# Interface mutations in a minibinder for 6-pyruvoyl tetrahydropterin synthase

The target was 6-pyruvoyl tetrahydropterin synthase from Thermoproteota.

Target sequence: MVFRVKACTMFSAAHRIEGHPRCGRVHGHNYRVCIVLREDRPMGIDLDELEKWLRENVYSKFDHRYLNSVLAEGGGELPVVTSEDLAVLVARGLEERFPGRVELVEVCETEDLCASYQP

Starting binder sequence: REFRDADDLRDYLVEEVRRRGITDADAAVKFMDEVLEENGIDRRELTDDEFLSIVAALGQAAAQN

Predicted structure:
Amino acid sequence: MVFRVKACTMFSAAHRIEGHPRCGRVHGHNYRVCIVLREDRPMGIDLDELEKWLRENVYSKFDHRYLNSVLAEGGGELPVVTSEDLAVLVARGLEERFPGRVELVEVCETEDLCASYQP
Amino acid sequence: REFRDADDLRDYLVEEVRRRGITDADAAVKFMDEVLEENGIDRRELTDDEFLSIVAALGQAAAQN
């Protein structure tokens, strides 16, 4: 018997898109991030812990932030920050906390424009 | 400094970006963070719309320098 649990959070953030002719063009979005974990044991994943993880590792890190600066804090160049990049980043952090359980991460920059990552 | 509202803050930041000749959008947004910190303003006191409006205005101002 296999269960899946899903939790979502929302945040508002800005990013710069590389390649714009007028350099410095900044775009803002109301992002929605949903994570899906597989649960294959009777004990299951605590949904309150999943909400807490999203609040601490997604919402608190990115809400009202400039994502290019947040991601540069890791010592790299400021990347082009896409919904795909965010999905991969969230999935990596989620895998550290819930190893072997990450089914899907979906990042939407609008209601209709989403990217998802299946590790 | 005290700001009456988010529009007052935005106008101040835009004028300072222009006055200082900031051309880099990353630097303009970082300047906003510095101003908020110097004045004891938590960035989450802004509504989502206020935050997004200010950041867009700063990016535009930097692009026009």

All structures and binding outcomes described here were predicted by computation, and none was measured in an assay.

## Binder helices 2 and 3 and the loop between them

The first variant, D26W+R43Y+F51Y, ranked worse than the starting design, which served as the initial reference. Originally, D26 in helix 2 lay against target Y66, loop residue R43 hydrogen-bonded to target H64, and F51 in helix 3 covered target A13, H64 and R65. The variant could not be placed reliably, and the three effects could not be separated.

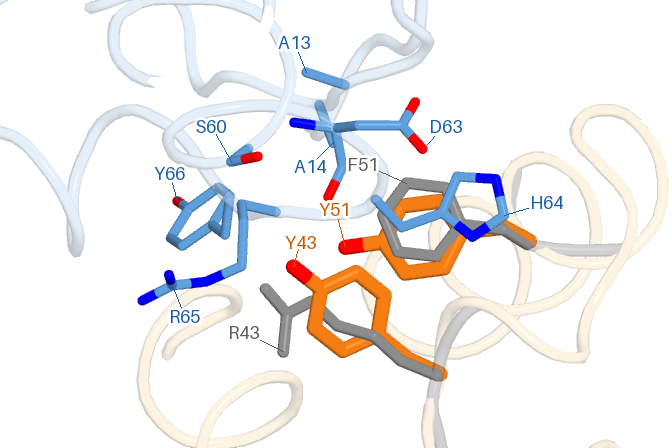
F51Y and R43Y overlaid on the reference pose near target A13, H64 and R65, with old side chains gray, new ones orange and target residues blue. Throughout, dashed lines are the polar contacts of just the one model drawn; the text follows the consensus of the predictions, so the two can differ.

D48N, in helix 3, came out behind in the prediction. The aspartate had hydrogen-bonded to target S12 and H64, close to the acidic target D63. Asparagine gave no dependable pose, suggesting that the carboxylate's bonds outweighed any repulsion.

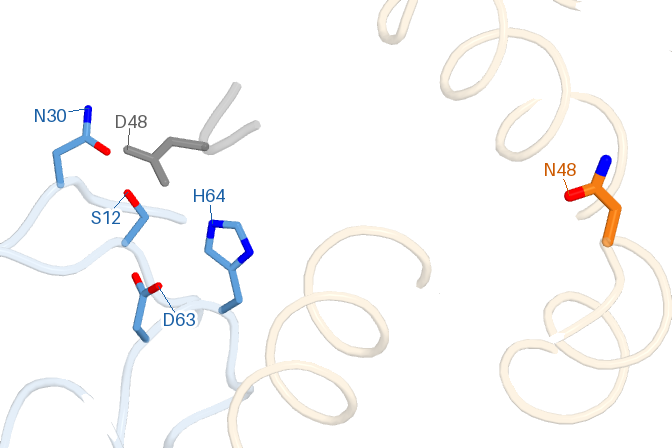
D48N overlaid on the reference pose beside target S12, D63 and H64.

L52F, a turn further along helix 3, ranked better. Leucine had contacted only target G28, whereas phenylalanine spread across the target's strand residues S12, G28, H29 and N30. A flat ring probably suited the backbone surface left open by the glycine. This variant became the reference.

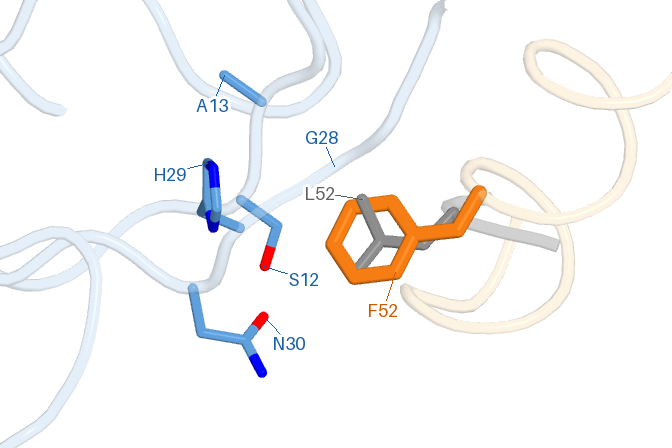
L52F with target S12, G28, H29 and N30.

The predicted effect of K30H+R44F+F52L was negative. Besides removing the new ring, it replaced K30, which grazed target S69, and R44, which formed a salt bridge with target D63 and a hydrogen bond to the backbone of target S60. No reliable pose emerged, and the reversion at position 52 may itself have accounted for the loss.

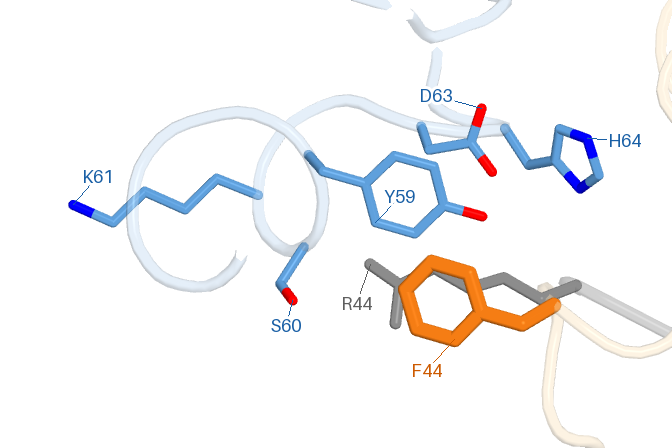
R44F with target S60, D63 and H64.

D26A was expected to be a far stronger binder. In the reference, D26 formed a salt bridge with target R16 and hydrogen-bonded to target Y66. Alanine instead rested against target E77 and bonded to it through the backbone, while binder A25 moved onto target Y66. A small, uncharged residue may have let helix 2 approach this acidic loop position. The reference now carried D26A+L52F.

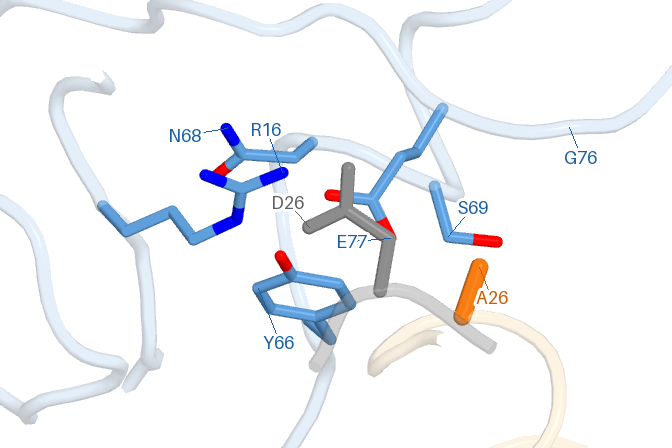
D26A with target R16, Y66 and E77.

## The binder loop at target H64

R43D ranked far worse. Arginine had lain along target H64 and R65 and donated hydrogen bonds to the backbone of target D63 and H64. Aspartate gained a salt bridge with target R65 and bonded to target H64 through its own backbone. Arginine's reach and donor groups apparently mattered more than complementary charge.

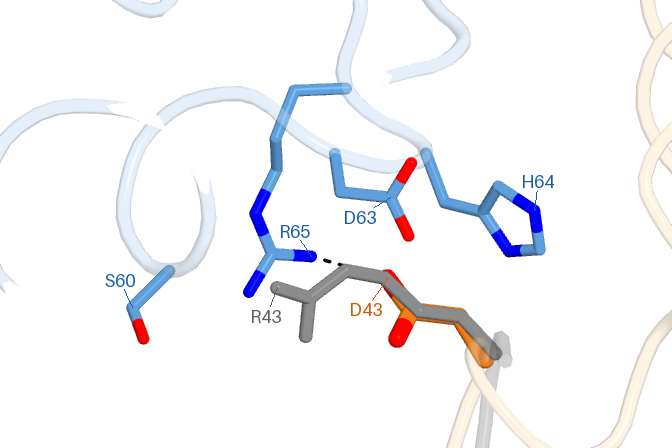
R43D with target D63, H64 and R65.

L46V came out far behind in the prediction. Both residues made the same backbone hydrogen bond to target H64, but binder R43 lost its bond to that histidine's backbone, and binder F52 lost contact with target N30. The β-branched valine may have altered the shape of the loop.

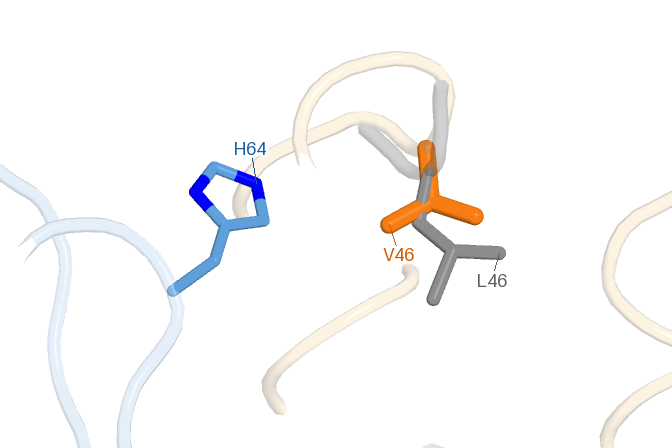
L46V with target H64.

## The helices facing the target's strands and loops

For A26N+D33E+F52H, the predicted effect was strongly negative. The mutations replaced the alanine against target E77, a helix 2 aspartate that only brushed target R65, and the phenylalanine on the target's strands. Greater polarity at position 26 or 52 was a plausible cause, but the variant's placement was too uncertain to tell.

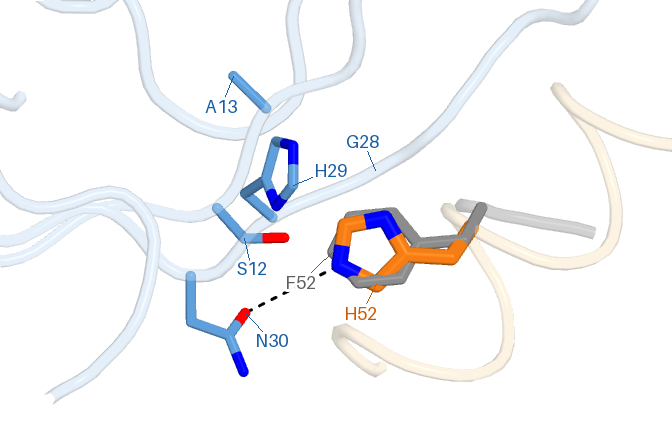
F52H with target S12, G28, H29 and N30.

A26L+R44E+L46M ranked far worse. It enlarged the residue beside target E77, reversed the charge that had paired with target D63, and changed the loop leucine whose backbone bonded to target H64. Crowding or repulsion could have contributed, although no trustworthy pose was available to show either.

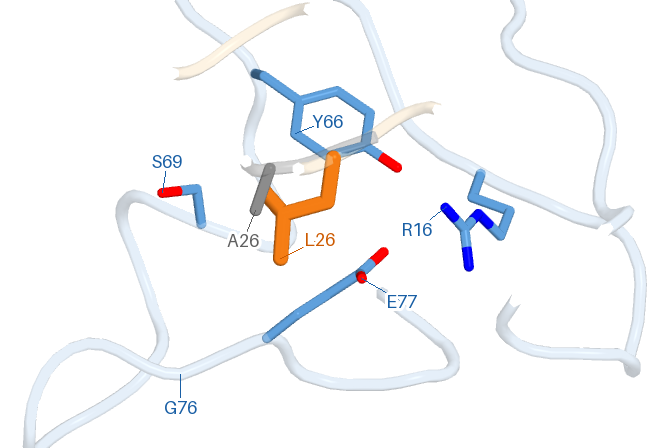
A26L with target R16, Y66 and E77.

A26L+D33I+D48E was expected to bind far more weakly. Along with the bulkier residue at position 26, it put a hydrophobic group near target R65 and lengthened the acid that had hydrogen-bonded to target S12. The binding mode was again unresolved, and the shared A26L could not be blamed alone.

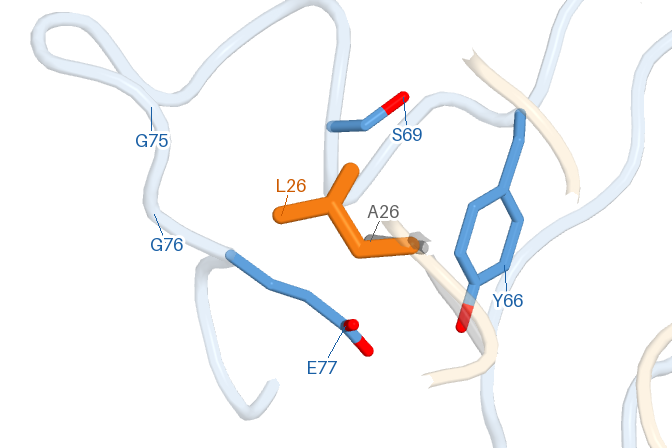
A26L with target Y66, G76 and E77.

D33Y+F52N+A56L fell far behind the reference in the prediction. The binder shifted, with Y33 hydrogen-bonding to target S12 and A13, N52 bonding to the backbone of target G28, and L56 leaning on target R25, where alanine had only skimmed target V26. These contacts seemingly could not offset losing the ring at position 52 and the hold of binder A26 on target E77.

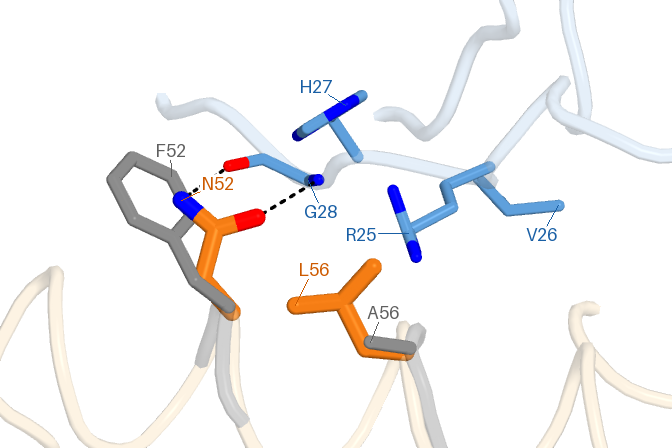
F52N and A56L near target R25, V26 and G28, with the old binder overlaid on the new pose.

D33G+F52Y+A56T ranked far worse and yielded no credible pose. Glycine and threonine favor helices less than the residues they replaced, and tyrosine added a hydroxyl to the ring that had covered target G28. Any of these might have been responsible.

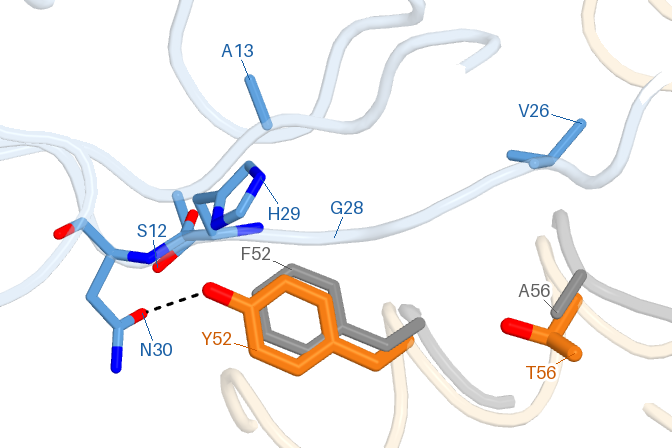
F52Y and A56T with target S12, V26, G28 and N30.

## The binder loops and the far end of helix 3

D24T+F31H+R44N ranked about level with the reference and was not retained. T24 removed a negative charge near target E77, and position 31 made no consistent target contact before or after. N44 gave up the salt bridge with target D63 but hydrogen-bonded to target H64. That bridge therefore seemed dispensable, at least in this combination.

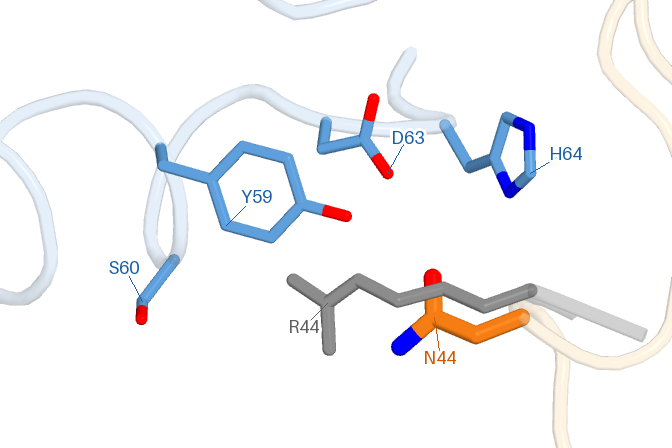
R44N with target S60, D63 and H64.

R43Q had a large negative predicted effect. Glutamine made only glancing contact with target H64 and R65 and lacked arginine's bonds to the target backbone. As with R43D, relieving the like-charge pairing with target R65 did not appear to repay that loss.

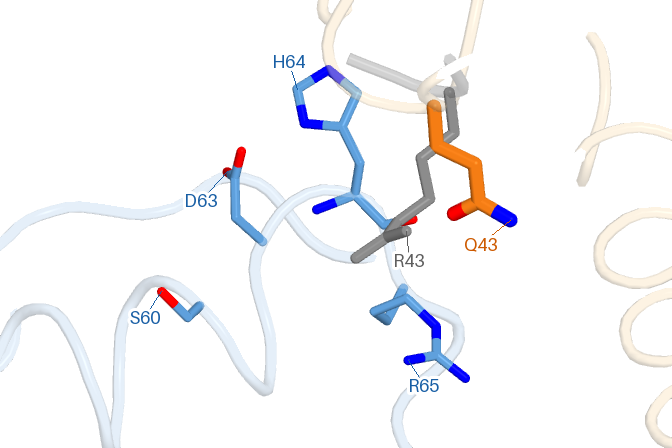
R43Q with target D63, H64 and R65.

D24L came out far behind in the prediction. The aspartate had sat near target E77, whereas leucine found no lasting partner, and binder R43 lost its bond to the backbone of target H64. The local contacts did not explain so large a change, though a hydrophobic residue may have suited this loop poorly.

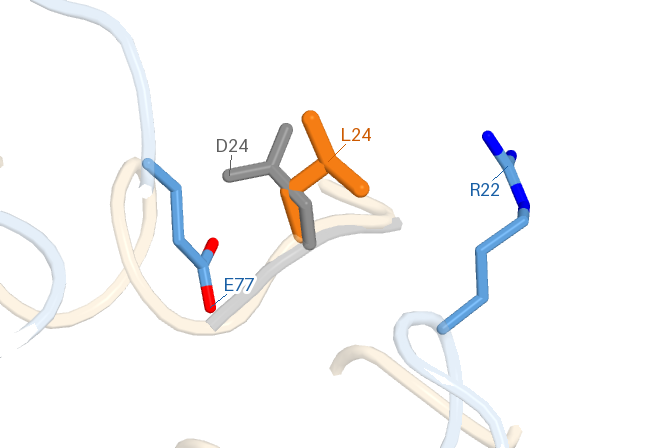
D24L with target R22 and E77.

V55L, in helix 3, was expected to be a much weaker binder. Valine had fitted against target A14 and V26, while leucine kept the former and exchanged the latter for target Y66. This small hydrophobic patch appeared to need the shorter side chain.

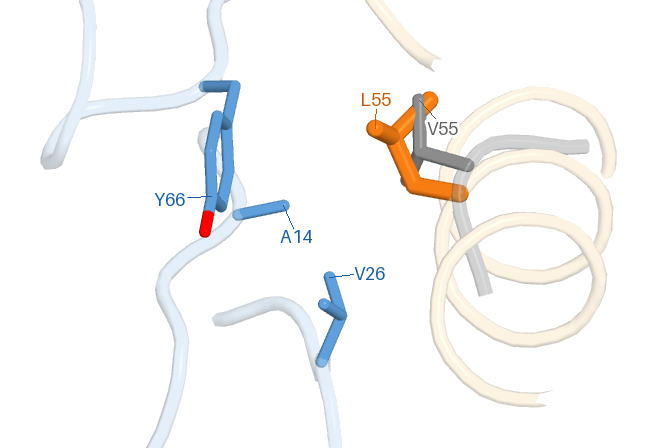
V55L with target A14, V26 and Y66.

L46Y ranked far worse. The backbone bond to target H64 persisted, but binder V55 lost contact with target A14. Together with L46V, this suggested that leucine acted indirectly, perhaps by supporting the binder's own fold.

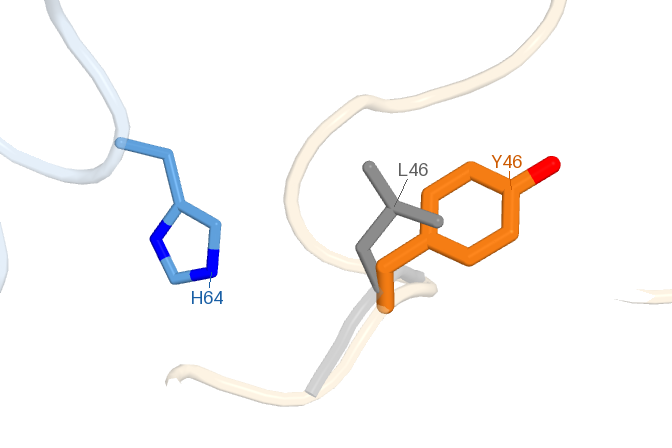
L46Y with target H64.

D24N left the prediction essentially unchanged, and the reference was kept. Asparagine removed the charge and lightly touched target E77, implying that repulsion there had cost little. The contrast with D24L pointed to a preference for a small polar residue.

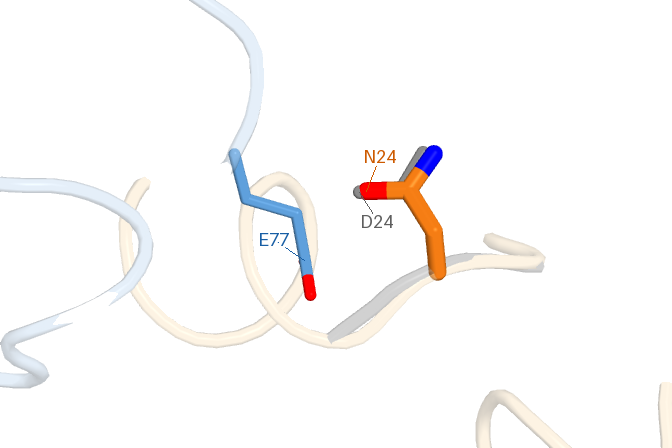
D24N with target E77.

D24T+T47D+Q60D came out ahead in the prediction and became the reference. T24 made slight contact with target E77, and loop position 47 remained at the margin of target H64. In helix 3, D60 formed a salt bridge with target R25, where glutamine had lacked a regular partner. This pairing was a plausible source of the gain, but no variant isolated it.

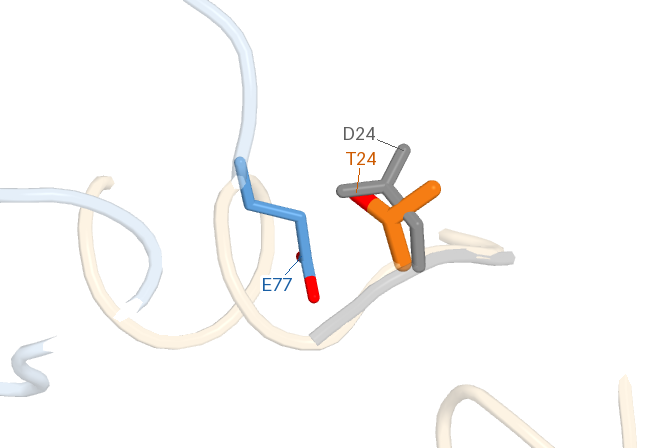
D24T with target E77.

## The interface as a whole

The best design overall carried D24T+D26A+T47D+L52F+Q60D. It ranked far better than the start, and its interface was predicted with confidence.

Final binder sequence: REFRDADDLRDYLVEEVRRRGITTAAAAVKFMDEVLEENGIDRRELDDDEFFSIVAALGDAAAQN

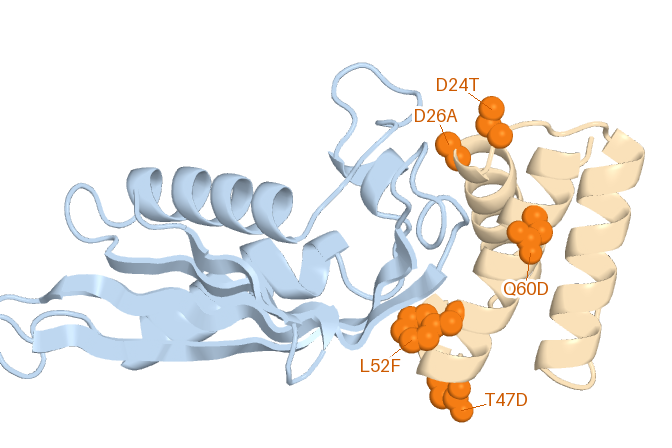
The final complex, with the target pale blue, the binder pale orange and side chains that differ from the start as orange spheres.

On helix 3, the predictions favored closely fitted hydrophobic residues: phenylalanine at position 52 over target S12, G28, H29 and N30, and valine at 55 against target A14 and V26. Beside them, binder F51 covered target A13, H64 and R65. Aspartate was preferred to asparagine at binder position 48 and, in the final model, hydrogen-bonded to target N30. An acid at binder position 60, facing target R25, may also have helped.

On helix 2, they favored alanine at position 26 against target E77. Nearby, binder A25 and V29 rested on target Y66, and binder D33 formed a salt bridge with target R65 in the final model. In the binder's loops, they favored arginine at 43 to reach the backbone of target D63 and H64, leucine at 46, and a small polar residue at 24.

The clearest changes to avoid in the binder, according to the predictions, were shorter polar residues at 43, valine or tyrosine at 46, and leucine at 24 or 55. Larger residues at 26 and replacements for F52 also fared poorly, although these were introduced only alongside other mutations.